# Nanobody substitutions against Bradyrhizobium japonicum ID483

The target was the putative protein ID483 (AF322013) from Bradyrhizobium japonicum, or possibly one domain of it.

Target sequence: MPKKAVKLPNGAVWASQKDAEAHFREIRDKFPPRNKIGPGPEFEDLLALLTLYDINWPAEESKIGSGVSYFETRINRTNGGRTIGFWVVRSDGTSLDFSFIKAIAWASRQS

Starting nanobody, numbered sequentially along the chain: DVQLVESGGGLVQPGGSLRLSCAASESISTWLLMAWYRQGPGEQRELVAVISRSGNTIYADSVKGRFTISRDNAKNMVYLLMSNLRPEDTAVYYCNRIAPGPWGQGTQVTVSS

Predicted complex (target, then binder):
Amino acid sequence: MPKKAVKLPNGAVWASQKDAEAHFREIRDKFPPRNKIGPGPEFEDLLALLTLYDINWPAEESKIGSGVSYFETRINRTNGGRTIGFWVVRSDGTSLDFSFIKAIAWASRQS
Amino acid sequence: DVQLVESGGGLVQPGGSLRLSCAASESISTWLLMAWYRQGPGEQRELVAVISRSGNTIYADSVKGRFTISRDNAKNMVYLLMSNLRPEDTAVYYCNRIAPGPWGQGTQVTVSS
Repeated sequence: MPKKAVKLPNGAVWASQKDAEAHFREIRDKFPPRNKIGPGPEFEDLLALLTLYDINWPAEESKIGSGVSYFETRINRTNGGRTIGFWVVRSDGTSLDFSFIKAIAWASRQS
Repeated sequence: DVQLVESGGGLVQPGGSLRLSCAASESISTWLLMAWYRQGPGEQRELVAVISRSGNTIYADSVKGRFTISRDNAKNMVYLLMSNLRPEDTAVYYCNRIAPGPWGQGTQVTVSS
């Protein structure tokens, strides 16, 4: 299948979805639960990814909301076991999870 | 202590144009993203346009081809040029950095015949 580049508004580019996924997986592994992803290059990549995803998100719920304070990883305990996922903590203190896999697929379709 | 002041709104007929301005009280040159949001009556605030520090832009599908966001880091200004305005663009427009910080009062745009 032809590879499709992934480009983010901060200037980050990967030749394929798999390459972008590997990058964000490395970020996830670098910041295990209880560790904030605050200002820095990882924060900027996550912010750019989430912003591109969120701008055309269904109207019920914006992931960015009132603005992004920081990111973190959390253990998600859902049907079928545990996963570690990214969560955005908004400026008002609320938080939501988001799927970097879905966000990367979305970014690839927008290029 | 960052303050953002939006201006340039007003009453305009459908098909008209407006240019919104956002003045920041401090340097925006290091801010990765600057954005325009809008909030219509009884609606949640929605993201409309974003511009990165390097000048890359993204737009909501509802405004693509009609709105242009720009930033002038030297003047600490962000702009939204709106053209071919429609009644559904009626809203209070806000700028923000998509990071912790206060909201301004916004500027009202009303598109009505």

All structures and binding outcomes below were predicted by computation, and none was measured.

## 1. Positions 53 and 59

The first variant changed the binder's CDR2: R to P at position 53 and Y to L at position 59. R53 had formed a salt bridge with target E44, while Y59 only grazed target I55 and N56.

The modelled interface deteriorated sharply, leaving no reliable placement, and the starting design was kept. Proline removes the charge and constrains the backbone, a plausible cause, although the substitutions were not tested separately.

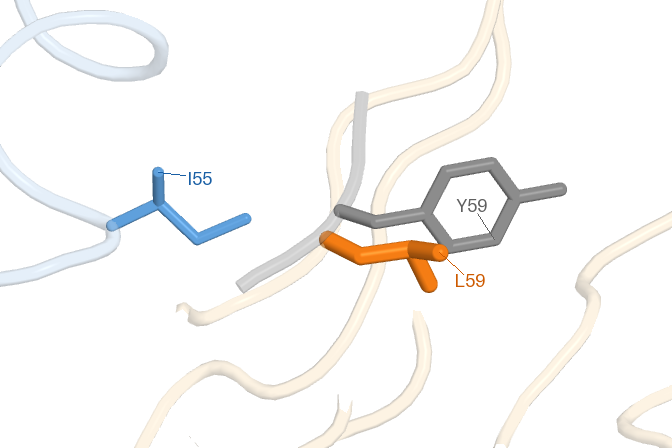
Y to L at position 59 near target I55, with the old side chain gray, the new one orange and the target's residues blue. Throughout, dashed lines are the polar contacts of just the one model drawn; some don't hold up in repeat predictions, and the text doesn't count them.

## 2. Positions 50 and 52

Also in CDR2, V to Q at position 50 was paired with S to T at position 52. V50 had rested against target T51, and S52 had hydrogen-bonded to the backbone of target P9.

This variant greatly underperformed the starting design in silico, with no dependable complex. Either the longer, polar glutamine or threonine's extra methyl may have disturbed a close fit.

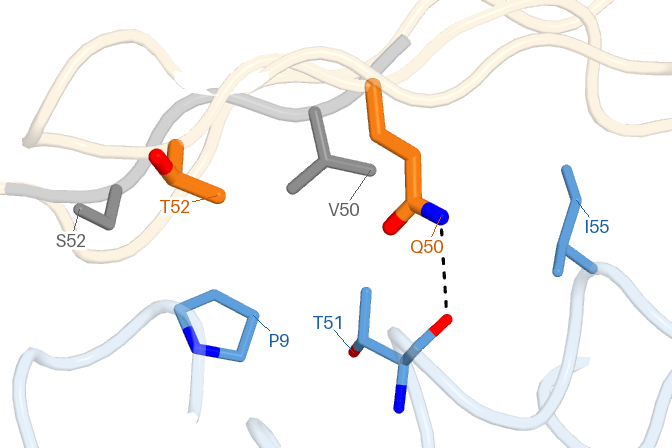
V to Q at position 50 and S to T at position 52, with target P9, T51 and I55.

## 3. Position 33

In CDR1, the substitution was L to F at position 33, where leucine had contacted L47 and T51 on a target helix.

The variant was predicted to bind more tightly and became the best design so far. F33 kept target L47 and exchanged T51 for P9 and A48. Its broad ring probably covered the nonpolar surface between that helix and the P9 loop more fully.

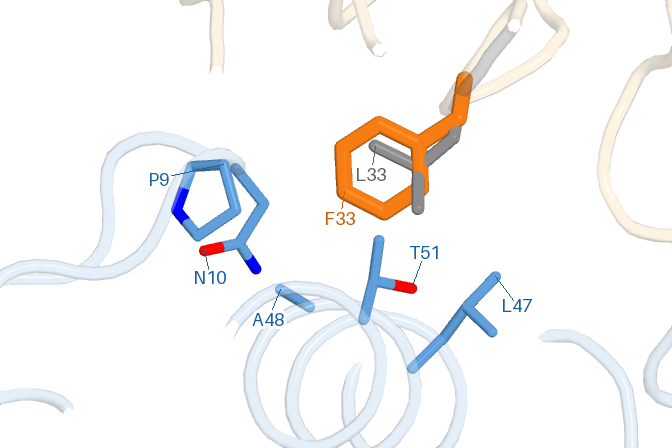
L to F at position 33, with target P9, N10, L47, A48 and T51.

## 4. Positions 58 and 100

This variant combined I to L at position 58 (CDR2) with P to Q at position 100 (CDR3). I58 had touched target P9, T51, L52 and I55, and P100 had touched target V68, S69 and S91.

Predicted binding was essentially unchanged, and neither substitution was retained. L58 lost target I55, while Q100 lost S91 but formed a backbone hydrogen bond with V68. Binder Y59, I98 and A99 gained interactions and binder Q44 and D61 lost some, so the effects may have cancelled.

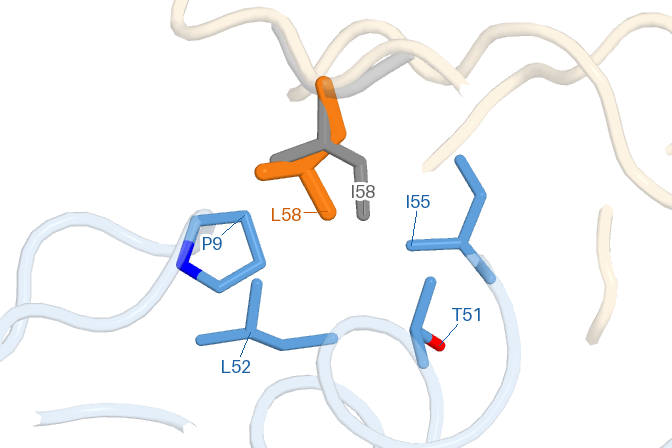
I to L at position 58, with target P9, T51, L52 and I55.

## 5. Position 32

The next substitution was L to Y at position 32 in CDR1. Leucine had lain against target N10 and E44.

In silico, the variant matched the best design so far and was not adopted. Y32 kept target E44, gave up N10, reached F43 and hydrogen-bonded to the backbone of G40. Binder F33 picked up target N10, and binder I98 bonded to the V68 backbone. These rearranged contacts apparently served about equally well.

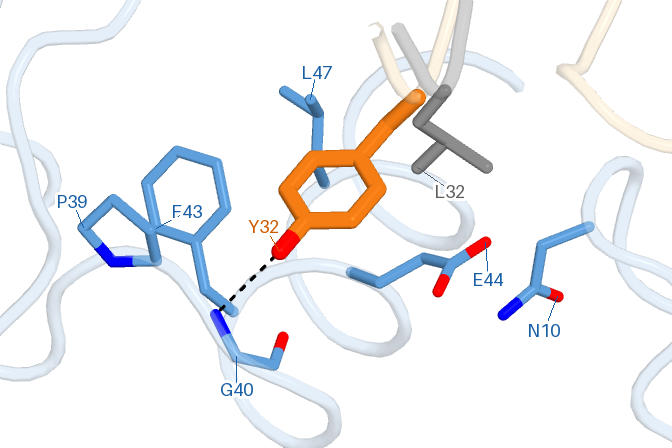
L to Y at position 32, with target N10, P39, G40, F43, E44 and L47.

## 6. Positions 32 and 33

Here L to F at position 32 accompanied F to G at position 33. L32 had contacted target N10 and E44, and F33 target P9, L47 and A48.

The pair was predicted to bind far more weakly and could not be placed with confidence. Glycine would leave the nonpolar patch uncovered, but F32 could also have contributed.

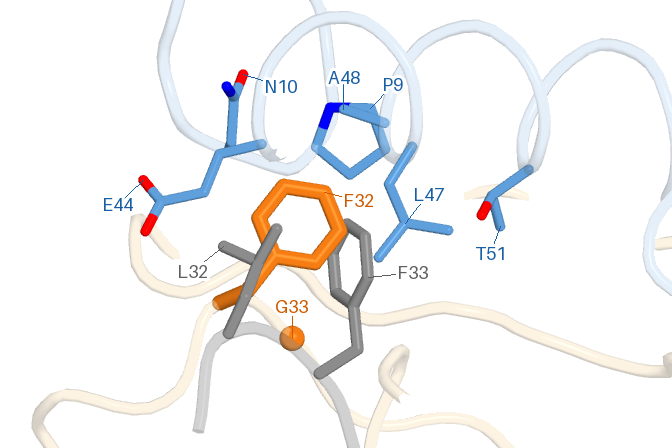
L to F at position 32 and F to G at position 33, with target P9, N10, E44, L47, A48 and T51.

## 7. Position 32

L to F at position 32 was then made alone, replacing the leucine beside target N10 and E44.

The modelled interface deteriorated severely, so this substitution was damaging even with F33 intact. F32 touched target F43, E44 and L47, but lost N10 and lacked tyrosine's bond to G40. A ring here may need a polar anchor to offset its bulk.

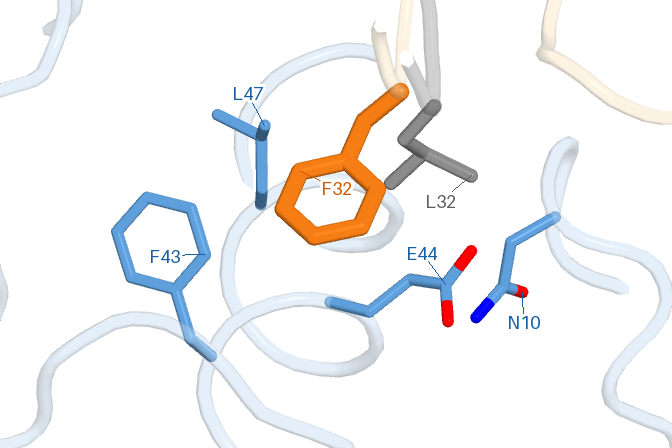
L to F at position 32, with target N10, F43, E44 and L47.

## 8. Position 32

Another variant carried L to P at position 32, again removing the leucine that met target N10 and E44.

It underperformed in silico, though less drastically than the phenylalanine variant. P32 retained only target E44, suggesting that proline was too short to reach N10 as well.

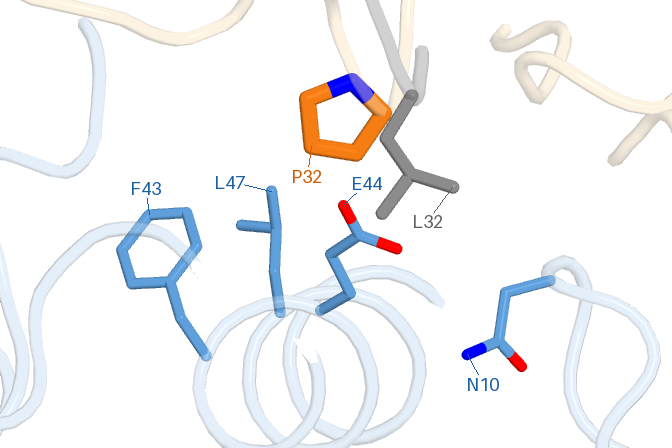
L to P at position 32, with target N10, F43, E44 and L47.

## 9. Position 32

With L to R at position 32, a positively charged side chain replaced the leucine adjoining target N10 and E44.

Much weaker binding was predicted, and no credible binding mode emerged. The nearby acidic E44 did not rescue arginine, perhaps because it already paired with binder R53, though no contacts were available to explain the result.

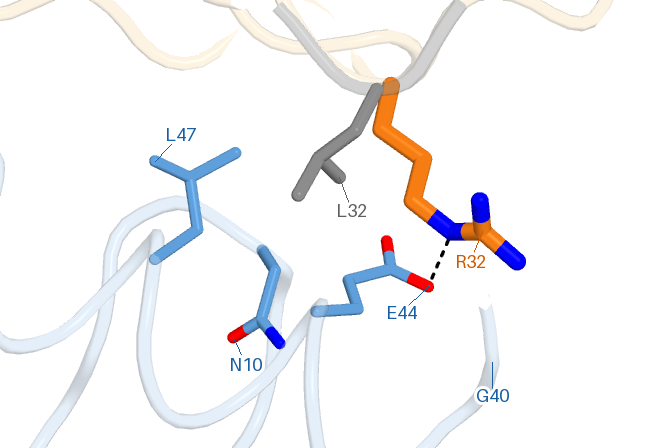
L to R at position 32, with target N10, G40, E44 and L47.

## 10. Position 33

The substitution F to P at position 33 removed the ring lying against target P9, L47 and A48.

The variant fell far below the best design so far in silico and had no trustworthy docked structure. Proline probably covered too little of the patch and may also have distorted CDR1.

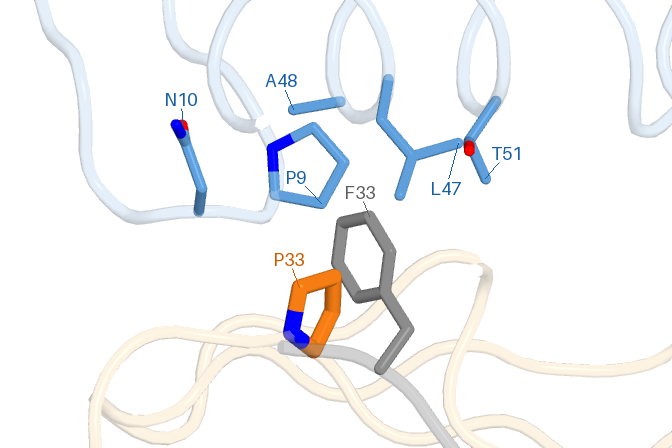
F to P at position 33, with target P9, N10, L47, A48 and T51.

## 11. Position 32

L to W at position 32 put the largest side chain in place of the leucine touching target N10 and E44.

The modelled interface deteriorated markedly. W32 contacted only target E44, and binder R53 lost its salt bridge to that residue. The bulky indole may have crowded out this charge pair.

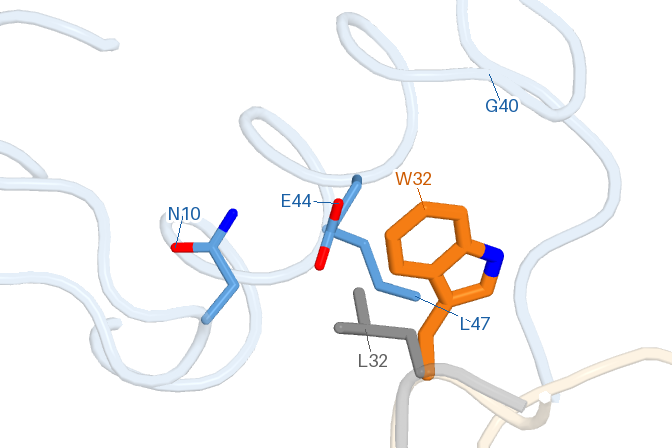
L to W at position 32, with target N10, G40, E44 and L47.

## 12. Position 100

In CDR3, the substitution was P to T at position 100. Proline had sat against target V68, S69 and S91 without hydrogen bonding.

This variant outperformed the best design so far in silico and replaced it. T100 paired backbone to backbone with target V68 and made further hydrogen bonds to the V68 backbone and S91, while binder I98 also gained a backbone bond to V68. Unlike proline, threonine offers a backbone NH and a hydroxyl. Glutamine had also paired with V68 without a net gain, albeit alongside L58, so threonine's compact shape or hydroxyl probably mattered too.

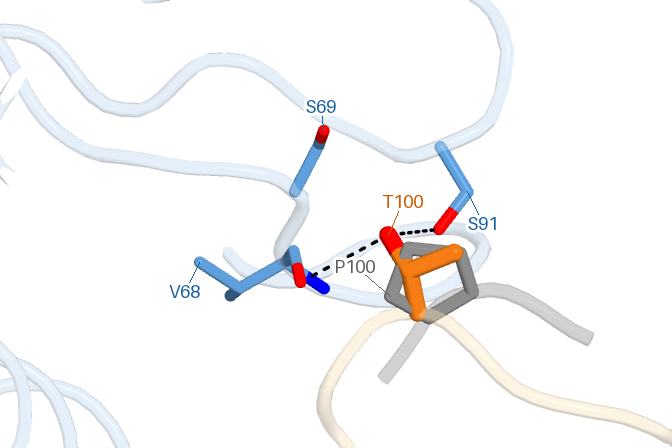
P to T at position 100, with target V68, S69 and S91.

## 13. Position 33

With T100 in place, F to L at position 33 restored the original residue. Phenylalanine had contacted target P9, L47 and A48.

The reversion was predicted to bind more weakly, so F33 stayed. L33 returned to target L47 and T51, abandoning P9 and A48. Elsewhere, binder Y59 gained a hydrogen bond to target N56 and binder Q44 lost target E60. The result again suggested that the ring covered this patch better.

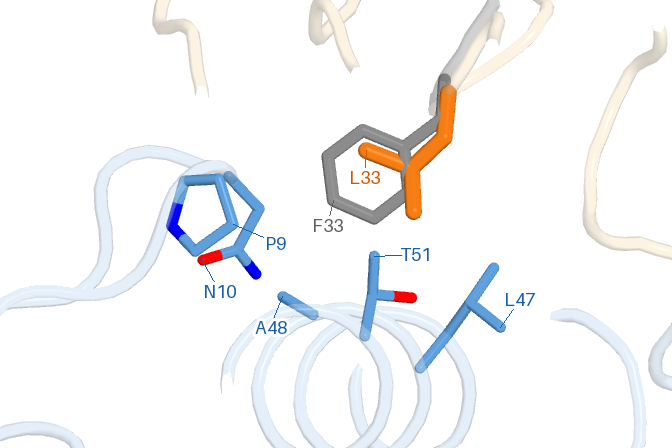
F to L at position 33, with target P9, N10, L47, A48 and T51.

## 14. Positions 99 and 100

This CDR3 variant combined A to V at position 99 with T to A at position 100. A99 had touched target F43, and T100 had hydrogen-bonded to target V68 and S91.

The modelled interface improved, and both substitutions were carried forward. V99 still contacted target F43, possibly burying more of its ring. A100 kept the backbone pairing with V68 and lay against S69 and S91, without threonine's additional bonds. The hydroxyl was therefore dispensable in this combination, but neither substitution could be credited alone.

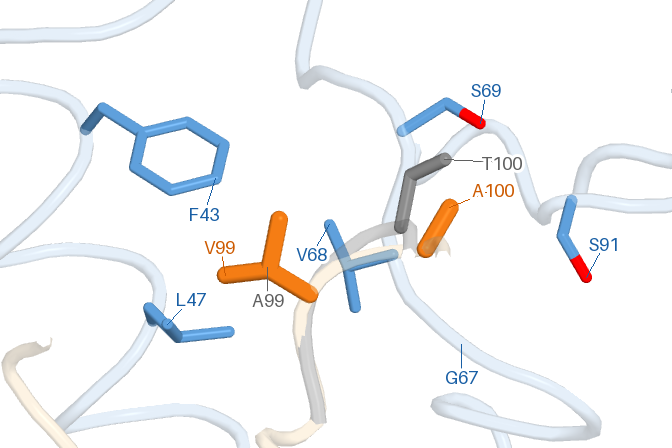
A to V at position 99 and T to A at position 100, with target F43, L47, G67, V68, S69 and S91.

## 15. Position 98

The substitution I to W at position 98 altered a CDR3 residue that had contacted target I64 and paired with the V68 backbone.

Predicted binding was far weaker, with no reliable arrangement of the two proteins. Tryptophan was probably too large to fit while keeping the backbones aligned.

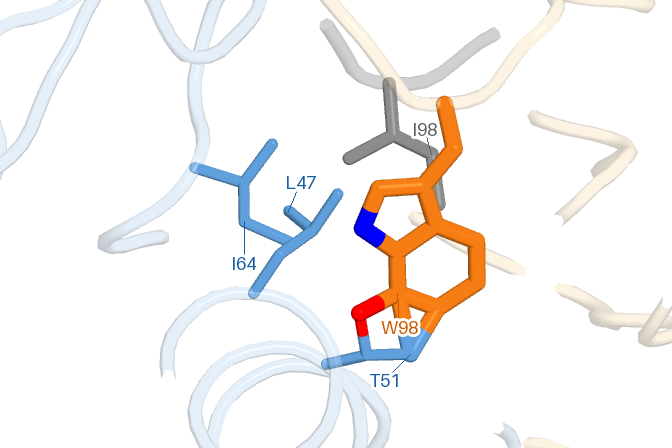
I to W at position 98, with target L47, T51 and I64.

## 16. Positions 33 and 59

F to W at position 33 was combined with Y to R at position 59. F33 had covered target P9, L47 and A48, while Y59 only skimmed target I55 and N56.

The variant underperformed heavily in silico and was discarded. W33 kept phenylalanine's partners and added target N10, and R59 merely brushed I55. However, binder L32 lost target N10, binder A100 lost S69, and binder W103 lost its hydrogen bond to the S66 backbone. The larger ring may have shifted the binder, although an effect of R59 could not be excluded.

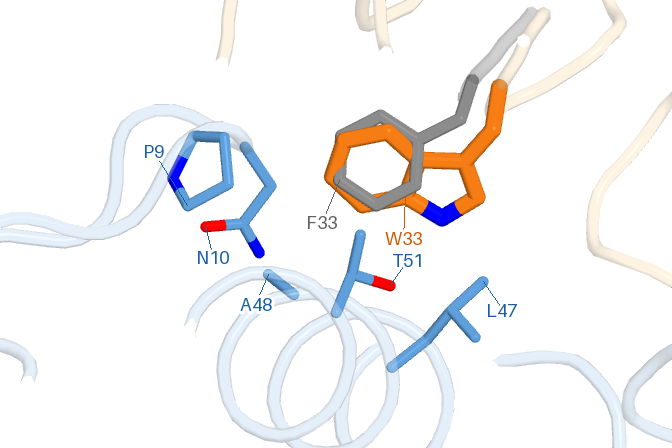
F to W at position 33, with target P9, N10, L47, A48 and T51.

## Final design and interface preferences

Variant 14 was the overall best, differing from the start by L to F at position 33, A to V at position 99 and P to A at position 100. It was predicted to bind far more tightly than the start, with a confidently modelled interface.

Final sequence: DVQLVESGGGLVQPGGSLRLSCAASESISTWLFMAWYRQGPGEQRELVAVISRSGNTIYADSVKGRFTISRDNAKNMVYLLMSNLRPEDTAVYYCNRIVAGPWGQGTQVTVSS

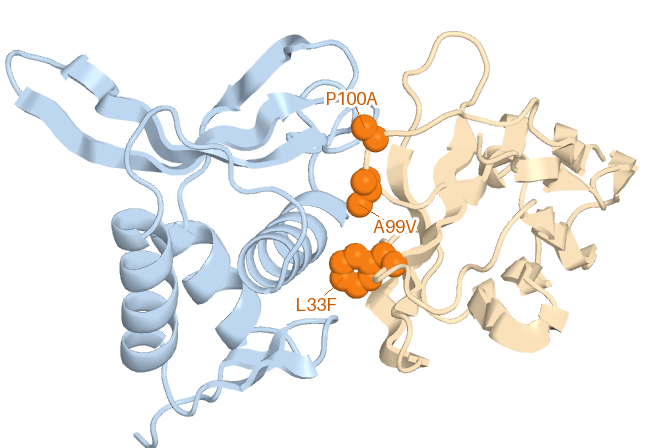
The whole final complex, with the target pale blue, the binder pale orange and side chains that differ from the start as orange spheres.

The predictions favored nonpolar side chains of fitting size along the target helix. Phenylalanine was preferred at binder position 33, spanning target P9, L47 and A48. Position 32 suited leucine or tyrosine, the residues that reached target N10 or bonded to G40. In CDR3, the favored arrangement was I98 against target I64, V99 against F43, and a small residue at position 100 whose backbone could pair with V68.

The final model also kept binder R53 paired with target E44, binder N56 bonded to the P9 backbone, and binder V50 and I58 against the helix. Framework residues Q44, L47, D61 and W103 met target E60, I55, N56 and S66, respectively. None of these was varied alone, so their individual importance remained uncertain.

The predictions argued against phenylalanine, tryptophan, arginine or proline at position 32, proline or leucine at position 33, and tryptophan at position 98. Overall, they favored a close fit that preserved neighboring contacts over added bulk.